Scientist: The target is a YheU family protein from unclassified Planctomycetota: MVRPSEEPPSGVHIPLDQLSDDALHAIVEEFVTRDGTEHTEGDRKVAQVLELLERGKAEVWFDEKTRTCNILKVE

The starting binder is an antibody Fv: VH: EVQLLESGGGLVQPGGSLRLSCAASGFYFEFYAMSWVRQAPGKGLEWVSAIYSFEDETYYADSVKGRFTISRDNSKNTLYLQMNSLRAEDTAVYYCAKIRSRRLYWGQGTLVTVSS VL: DIQMTQSPSSLSASVGDRVTITCRASQSISKYLNWYQQKPGKAPKLLIYAASKLQSGVPSRFSGSGSGTDFTLTISSLQPEDFATYYCQQSYDTTVYTFGQGTKVEIK

Predicted starting complex, target first:
Amino acid sequence: MVRPSEEPPSGVHIPLDQLSDDALHAIVEEFVTRDGTEHTEGDRKVAQVLELLERGKAEVWFDEKTRTCNILKVE
Amino acid sequence: EVQLLESGGGLVQPGGSLRLSCAASGFYFEFYAMSWVRQAPGKGLEWVSAIYSFEDETYYADSVKGRFTISRDNSKNTLYLQMNSLRAEDTAVYYCAKIRSRRLYWGQGTLVTVSS
Amino acid sequence: DIQMTQSPSSLSASVGDRVTITCRASQSISKYLNWYQQKPGKAPKLLIYAASKLQSGVPSRFSGSGSGTDFTLTISSLQPEDFATYYCQQSYDTTVYTFGQGTKVEIK
Repeated sequence: MVRPSEEPPSGVHIPLDQLSDDALHAIVEEFVTRDGTEHTEGDRKVAQVLELLERGKAEVWFDEKTRTCNILKVE
Repeated sequence: EVQLLESGGGLVQPGGSLRLSCAASGFYFEFYAMSWVRQAPGKGLEWVSAIYSFEDETYYADSVKGRFTISRDNSKNTLYLQMNSLRAEDTAVYYCAKIRSRRLYWGQGTLVTVSS
Repeated sequence: DIQMTQSPSSLSASVGDRVTITCRASQSISKYLNWYQQKPGKAPKLLIYAASKLQSGVPSRFSGSGSGTDFTLTISSLQPEDFATYYCQQSYDTTVYTFGQGTKVEIK
């Protein structure tokens, strides 16, 4: 089994198919909140990030050091 | 759990109009792309249209472009398909579908019959 | 649009048989291929996504394989409840989701 251990930061990829809708939404909301986005602008940003994930342009990664999920661009 | 319930199907004459509705529950409707897929009697599945959550970007199959309009009302958790200039070949069961991780999750369908 | 061609159009098989259905894309779609099962009078149900990943709650007798342009759905030991029509669907182009024409599986 091949793992991408060195190109992304020290983290664990979380496939979207392993996340409930509630969990995915919570992860994306938390990520957007850390970015400092206001709540109303945050809803638009959440929708944008979810669409990027849906189209395969971003991925969810769990950072074991900070115990947070990050959303990383693909390519 | 995801539930999708279509309504608004029925019998309509060629050239007529009909609006389909899809009531959604069990997920954050306003954050997910939605789609319509149809199936003519005894035939296969045909993708019709999709609407995305960011900026309500819409896409249509060539067979319906210019005649059908997909829309959504996030305050009512409802997806719509406005069908104008209906033709006999539009006769089908119309399914509402949620798009999640490139997968479709389907409602029960509503029958539209276009007949003289 | 990406064209999806299924083979065969229909087949008859006995309970316990190994059934294989193929799907070919008109261009490479990587592993972005789903399989759906549809029973008469019912909505389609997702079986396989990303070419080979089994959807939760789907029996392990179903499997998928392939990448690029050629894909296969296999039922290792056909059961009476597997009487249905099966559709492949490309999910590579997220603006258009095209389906194969379907394969009807009849149990004798």

Where is the site?

Colleague: It is mostly helical, spanning target residues from Pro15 to Glu29 and from Asp43 to Gly56. Every structure and binding verdict here comes from computation, not experiment. Numbering runs sequentially along each chain, without an antibody scheme.

Scientist: The first step is heavy-chain Phe54→Asn/Arg100→Val. What happens?

Colleague: The starting design is our reference, meaning the best so far, and it has no reliable pose from which to read contacts. The pair is predicted to be harmful. The variant's placement is also uncertain, so contacts cannot explain why.

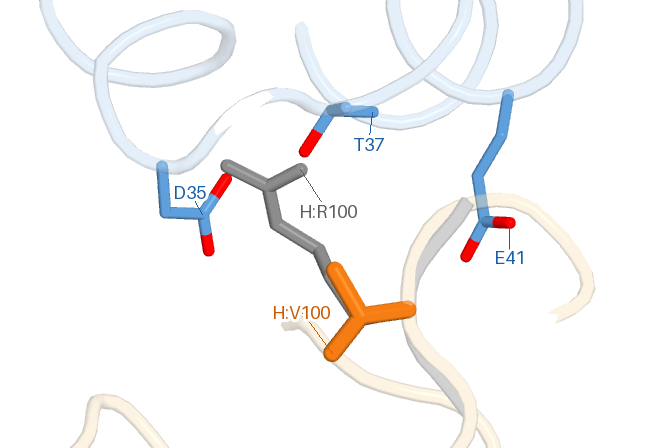
Heavy-chain Arg100→Val, with the old binder overlaid on the new pose, shows the old side chain in gray, the new in orange, and target Asp35, Thr37 and Glu41 in blue. Here and below, any dashes link polar atoms that lie close in one sampled model; the discussion ignores those that don't recur across predictions.

Scientist: What about heavy-chain Tyr59→Arg/Ser101→Gln with light-chain Tyr97→Phe?

Colleague: The original partners are again unknown. The calculation disfavors the combination, and without a dependable pose, no structural reason emerges.

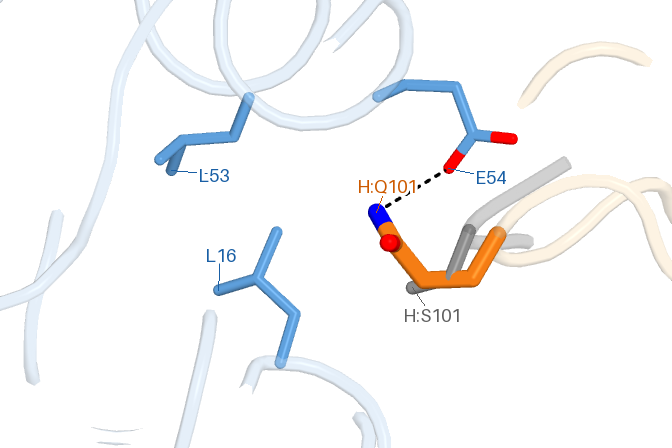
Heavy-chain Ser101→Gln is shown with target Leu16, Leu53 and Glu54.

Scientist: And heavy-chain Phe54→Tyr alone?

Colleague: This CDR-H2 phenylalanine has no assignable contacts. The mutation is predicted to be harmless, with no clear benefit, so the reference stays. The tyrosine does have a defined place, lying against target Arg44, Gln48 and Glu51, with a backbone hydrogen bond to Glu51.

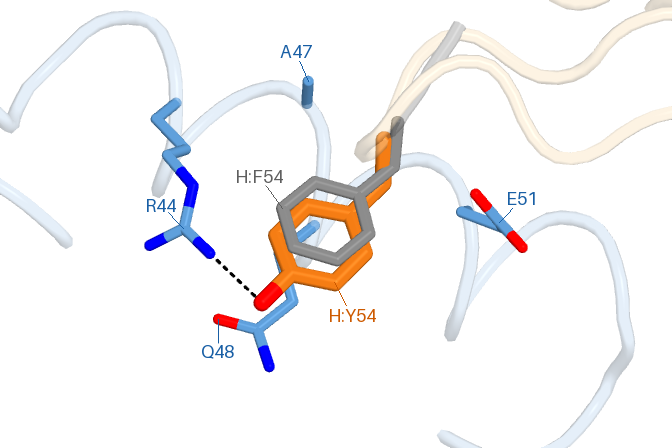
Heavy-chain Phe54→Tyr is shown with target Arg44, Ala47, Gln48 and Glu51.

Scientist: What does heavy-chain Ser101→Ala do in CDR-H3?

Colleague: The serine's partners are uncertain too. This is a predicted gain and becomes the reference. Alanine nestles against target Leu16 and Asp17 and makes a backbone hydrogen bond to target Glu54. A small, nonpolar side chain may suit the leucine's surroundings better than a hydroxyl does.

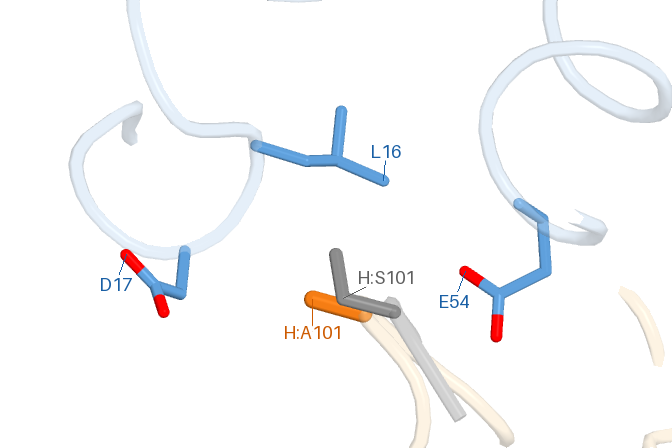
Heavy-chain Ser101→Ala is shown with target Leu16, Asp17 and Glu54.

Scientist: How does heavy-chain Phe31→Leu fare?

Colleague: This CDR-H1 ring touches target His25, Val46, Ala47 and Leu50. Predicted binding is about the same, and the reference keeps phenylalanine. Leucine retains all but Val46, while heavy-chain Ser53 gains a backbone hydrogen bond to target Glu51. This largely hydrophobic patch seems to accept either side chain.

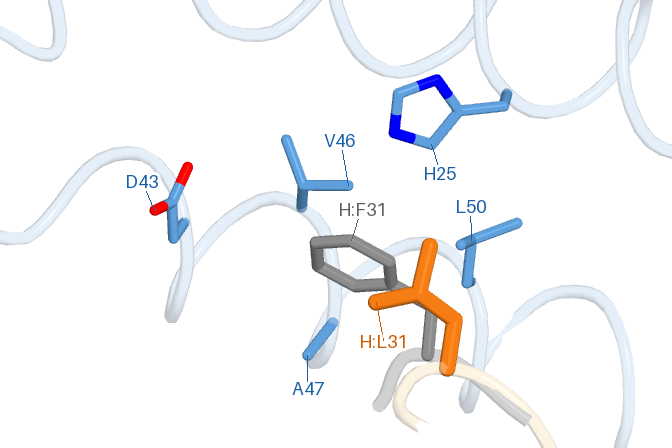
Heavy-chain Phe31→Leu is shown with target His25, Val46, Ala47 and Leu50.

Scientist: And heavy-chain Phe31→His/Tyr52→Lys?

Colleague: The phenylalanine covers that patch, and the CDR-H2 tyrosine rests against target Glu51 and Arg55. The pair is predicted to diminish binding, and the pose becomes unreliable. More polar replacements may pack poorly here, though their effects cannot be separated.

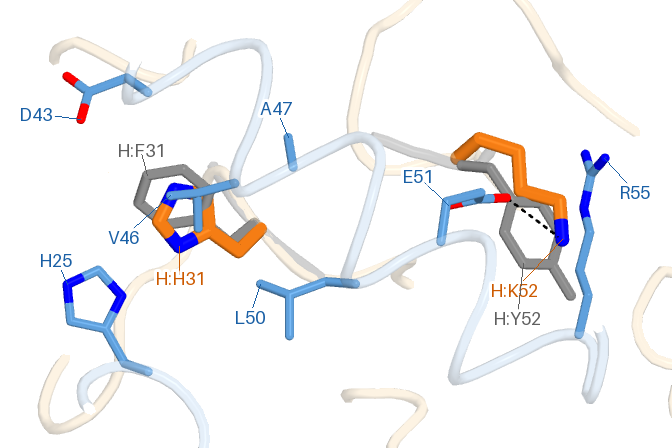
Heavy-chain Phe31→His/Tyr52→Lys is shown with target His25, Val46, Ala47, Leu50, Glu51 and Arg55.

Scientist: What comes of heavy-chain Tyr52→Glu/Ala101→Thr with light-chain Thr94→Ser?

Colleague: The tyrosine meets target Glu51 and Arg55, the alanine meets Leu16 and Asp17, and the CDR-L3 threonine meets Arg55. The result is a large predicted loss, with no trustworthy pose. Glutamate might repel target Glu51, and a branched threonine might crowd the alanine's space, but no mutation is isolated.

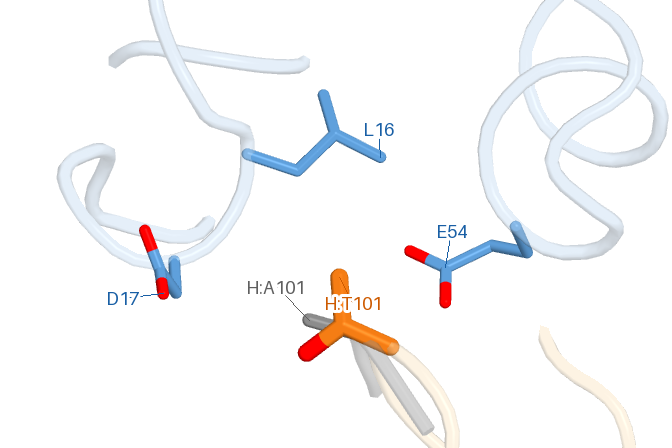
Heavy-chain Ala101→Thr is shown with target Leu16, Asp17 and Glu54.

Scientist: What about heavy-chain Tyr52→Phe by itself?

Colleague: The tyrosine's partners are still target Glu51 and Arg55. The calculation favors this mutation, and it joins the reference. Phenylalanine keeps both partners, while heavy-chain Arg103 loses contact with target Asp17. Those contacts don't explain the gain, but perhaps the hydroxyl is costly to bury without a hydrogen bond.

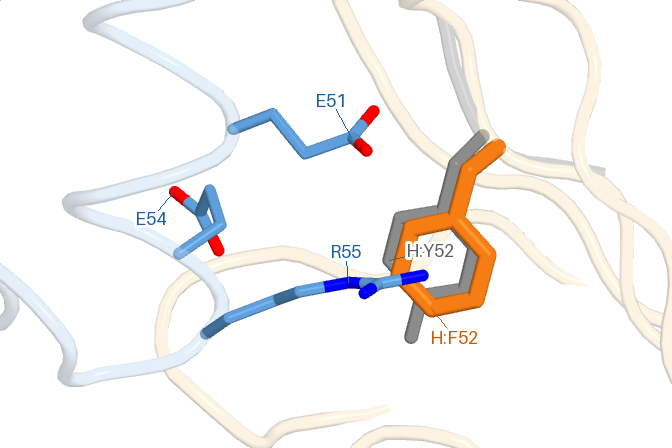
Heavy-chain Tyr52→Phe is shown with target Glu51, Glu54 and Arg55.

Scientist: And heavy-chain Tyr32→Pro/Phe52→Ala?

Colleague: The CDR-H1 tyrosine touches target His25 and Glu54, hydrogen-bonding to the histidine, and the phenylalanine covers Glu51 and Arg55. This step is predicted to be very harmful. No convincing pose remains, plausibly because both rings are gone and proline may distort the loop.

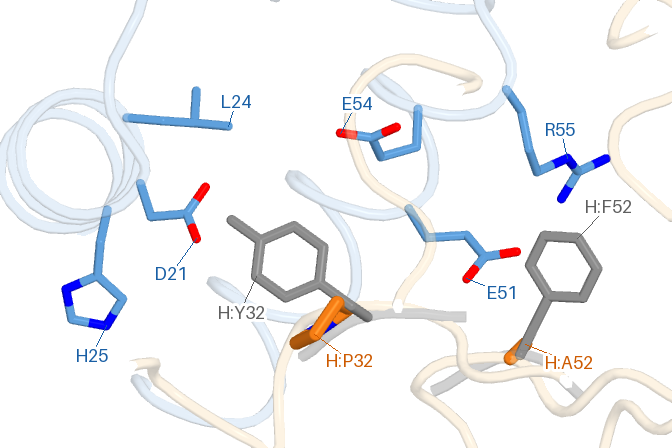
Heavy-chain Tyr32→Pro/Phe52→Ala is shown with target Asp21, His25, Glu51, Glu54 and Arg55.

Scientist: How about heavy-chain Tyr28→Arg/Phe54→Tyr?

Colleague: The CDR-H1 tyrosine contacts target Asp21 and His25 and hydrogen-bonds to Asp22. The phenylalanine lies along target Arg44, Ala47, Gln48 and Glu51, with a backbone hydrogen bond to Glu51. The pair is predicted to boost binding, and both mutations carry forward.

Arginine keeps only target His25, the new tyrosine keeps everything except target Ala47, and heavy-chain Tyr32 gains a hydrogen bond to target Asp21. Arginine may suit this acidic neighborhood. Heavy-chain Phe54→Tyr alone is neutral in the predictions, but on a different background, so the credit remains uncertain.

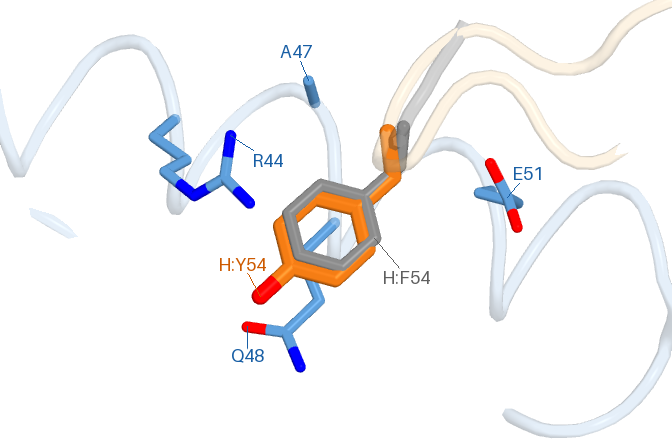
Heavy-chain Phe54→Tyr is shown with target Arg44, Ala47, Gln48 and Glu51.

Scientist: What does light-chain Val96→Arg do?

Colleague: This CDR-L3 valine has no persistent target contact. The mutation is predicted to be harmless, and the reference is unchanged. Arginine finds no lasting partner either, which probably explains the indifference.

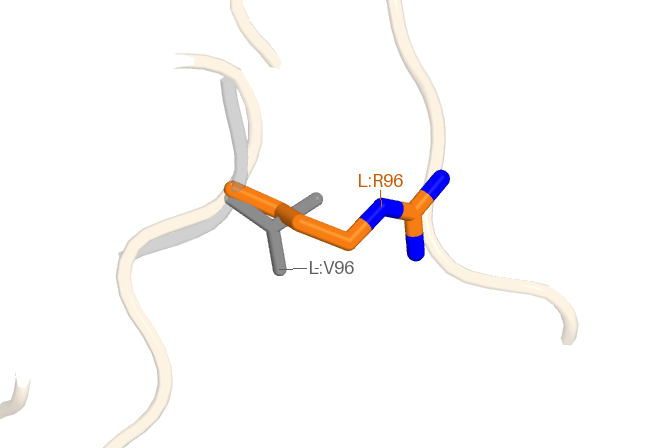
Light-chain Val96→Arg is shown with no target residue close enough to draw.

Scientist: And heavy-chain Lys98→Asn/Ile99→Tyr, in CDR-H3?

Colleague: The lysine forms a salt bridge with target Asp21, and the isoleucine leans on target Glu54. The calculation strongly disfavors the pair and gives no reliable placement. Losing the charge pair, adding a bulky ring, or both could be responsible.

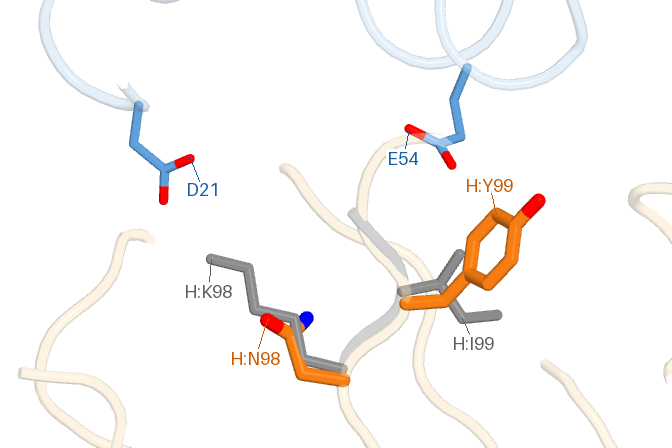
Heavy-chain Lys98→Asn/Ile99→Tyr is overlaid on the earlier design's pose, with target Asp21 and Glu54.

Scientist: What happens with heavy-chain Phe52→Leu?

Colleague: The ring spans target Glu51 and Arg55. Replacing it is a predicted loss. Leucine reaches only Glu51, and heavy-chain Tyr54 loses its contact with target Arg44 and its backbone hydrogen bond to Glu51. Heavy-chain Glu57 no longer sits near the like-charged target Glu51, but that apparently cannot compensate. A broad, flat ring may help seat the whole loop.

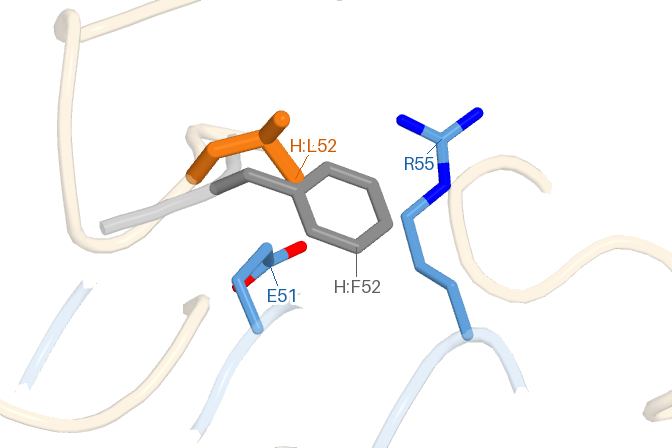
Heavy-chain Phe52→Leu is shown with target Glu51 and Arg55.

Scientist: And heavy-chain Tyr59→Glu?

Colleague: This CDR-H2 tyrosine hydrogen-bonds to target Arg55. The mutation is predicted to diminish binding. Glutamate makes no stable contact, although heavy-chain Tyr54 picks up target Ala47. The shorter side chain probably fails to reach the arginine, despite its complementary charge.

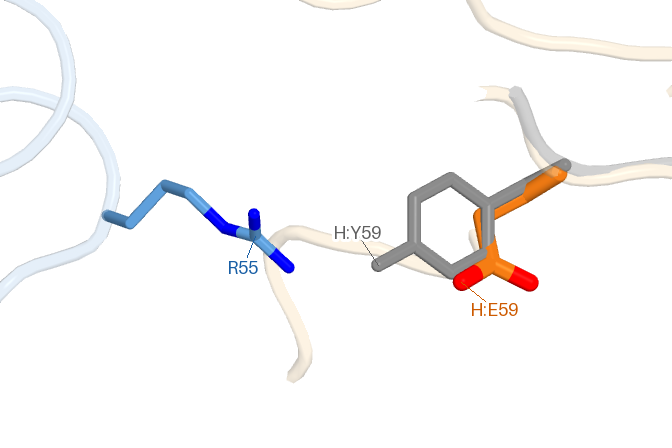
Heavy-chain Tyr59→Glu is shown with target Arg55.

Scientist: What about heavy-chain Tyr54→Glu?

Colleague: The tyrosine rests on target Arg44, Gln48 and Glu51, with its backbone hydrogen bond to Glu51. This mutation is disfavored by the calculation. Glutamate only grazes Arg44 and Gln48. Elsewhere, target Asp43 gains a salt bridge with heavy-chain Arg28 but also an unfavorable neighbor in heavy-chain Glu30, while heavy-chain Glu57 parts from target Glu51. Lost ring packing likely outweighs these shifts, consistent with the earlier predicted loss involving asparagine here.

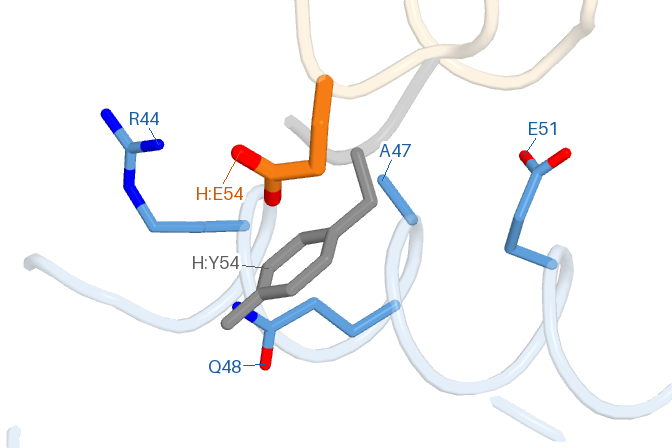
Heavy-chain Tyr54→Glu is shown with target Arg44, Ala47, Gln48 and Glu51.

Scientist: How does heavy-chain Ile99→Asn with light-chain Tyr49→Arg/Val96→Arg fare?

Colleague: The isoleucine touches target Glu54, the framework tyrosine touches target Asp17, and the valine has no regular partner. The combination is predicted to be helpful and becomes the reference.

Light-chain Arg49 keeps the contact with target Asp17 and adds a salt bridge. Heavy-chain Asn99 just brushes target Glu54, and light-chain Arg96 stays unengaged. Heavy-chain Tyr32 and Tyr54 gain packing against target Asp21 and Ala47, respectively. The salt bridge is a plausible cause, since light-chain Val96→Arg alone changes little, but the asparagine may contribute.

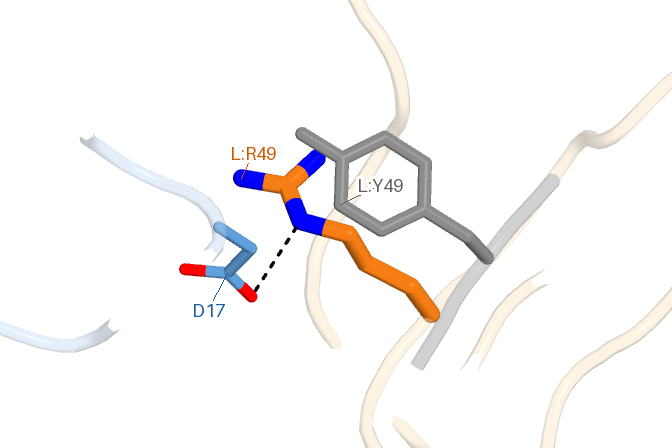
Light-chain Tyr49→Arg is shown with target Asp17.

Scientist: And heavy-chain Ser53→Tyr/Asn99→His?

Colleague: The serine has a backbone hydrogen bond to target Glu51, and the asparagine skims target Glu54. This is a large predicted loss. The new tyrosine reaches target Ala47, histidine holds no steady contact, and heavy-chain Tyr54 loses both its packing and its backbone hydrogen bond with target Glu51. The extra bulk may push CDR-H2 out of place, though histidine could share the blame.

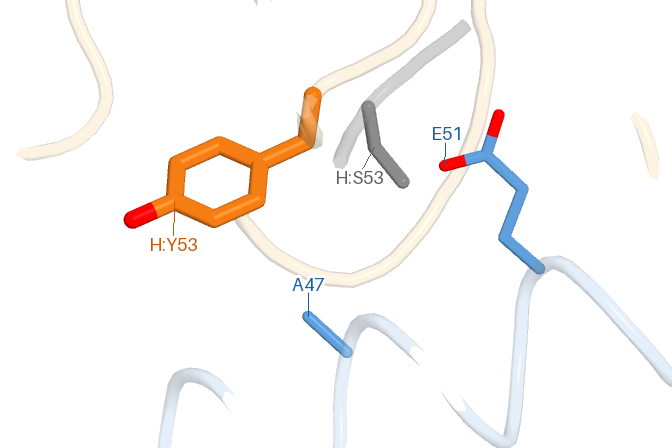
Heavy-chain Ser53→Tyr is shown with target Ala47 and Glu51.

Scientist: What about heavy-chain Phe27→Ser/Arg100→His?

Colleague: The CDR-H1 phenylalanine scarcely meets target Asp21. The CDR-H3 arginine forms a salt bridge with that aspartate and hydrogen-bonds to the backbone of target Leu16, Leu19 and Ser20. The pair is predicted to diminish binding sharply, leaving the pose undetermined. Shorter and mostly neutral, histidine probably cannot reproduce that network, and removing the phenylalanine may also unsettle its loop.

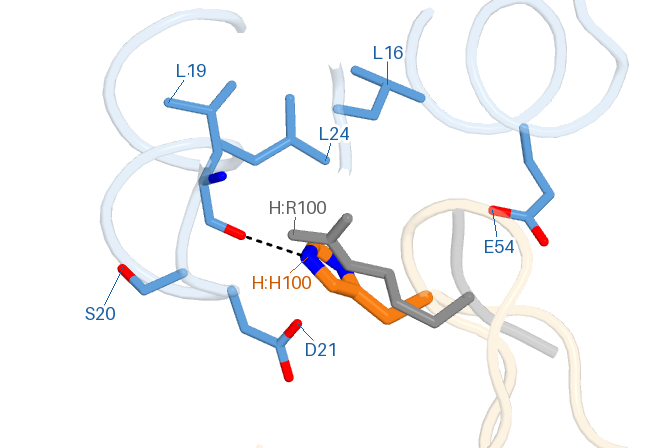
Heavy-chain Arg100→His is shown with target Leu16, Leu19, Ser20 and Asp21.

Scientist: Which design is best overall?

Colleague: The current reference, carrying heavy-chain Tyr28→Arg/Tyr52→Phe/Phe54→Tyr/Ile99→Asn/Ser101→Ala and light-chain Tyr49→Arg/Val96→Arg. It is a large predicted gain over the start, with moderate confidence in its modelled interface.

Its sequence is: VH: EVQLLESGGGLVQPGGSLRLSCAASGFRFEFYAMSWVRQAPGKGLEWVSAIFSYEDETYYADSVKGRFTISRDNSKNTLYLQMNSLRAEDTAVYYCAKNRARRLYWGQGTLVTVSS VL: DIQMTQSPSSLSASVGDRVTITCRASQSISKYLNWYQQKPGKAPKLLIRAASKLQSGVPSRFSGSGSGTDFTLTISSLQPEDFATYYCQQSYDTTRYTFGQGTKVEIK

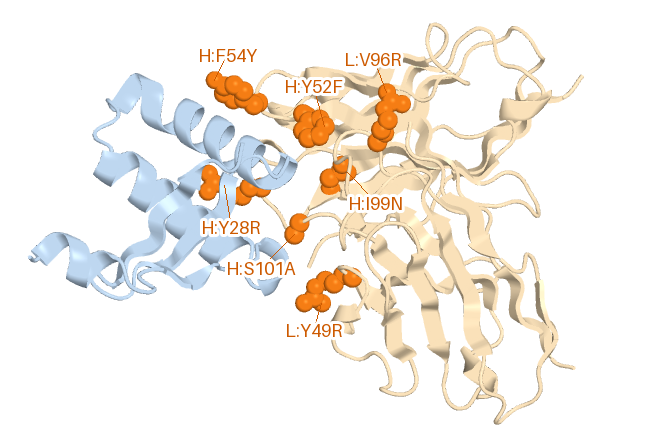
The whole final complex shows the target in pale blue and the binder in pale orange, with side chains that differ from the start as orange spheres.

Scientist: So what does this target want from a binder?

Colleague: The predictions favor positive side chains facing its acidic stretch. Heavy-chain Lys98 and Arg100 pair with target Asp21, with the arginine also gripping the target backbone. Light-chain Arg49 and Lys53 pair with target Asp17, and heavy-chain Arg28 with target Glu29.

They also favor rings along the helices: heavy-chain Tyr32 against target Asp21 and His25, heavy-chain Phe52 across target Glu51 and Arg55, and tyrosine or phenylalanine at heavy-chain 54 against target Arg44, Gln48 and Glu51. Heavy-chain Tyr59 supplies a hydrogen bond to target Arg55, and heavy-chain 31 suits phenylalanine or leucine over the patch around target Leu50.

Small residues appear preferable at heavy-chain 53 and 101, serine and alanine respectively, although the evidence against larger ones comes from combined mutations. So does the evidence against removing heavy-chain Lys98 or Arg100. Most directly, the predictions disfavor trading the CDR-H2 rings for leucine at heavy-chain 52 or glutamate at heavy-chain 54 or 59, even with a target arginine nearby.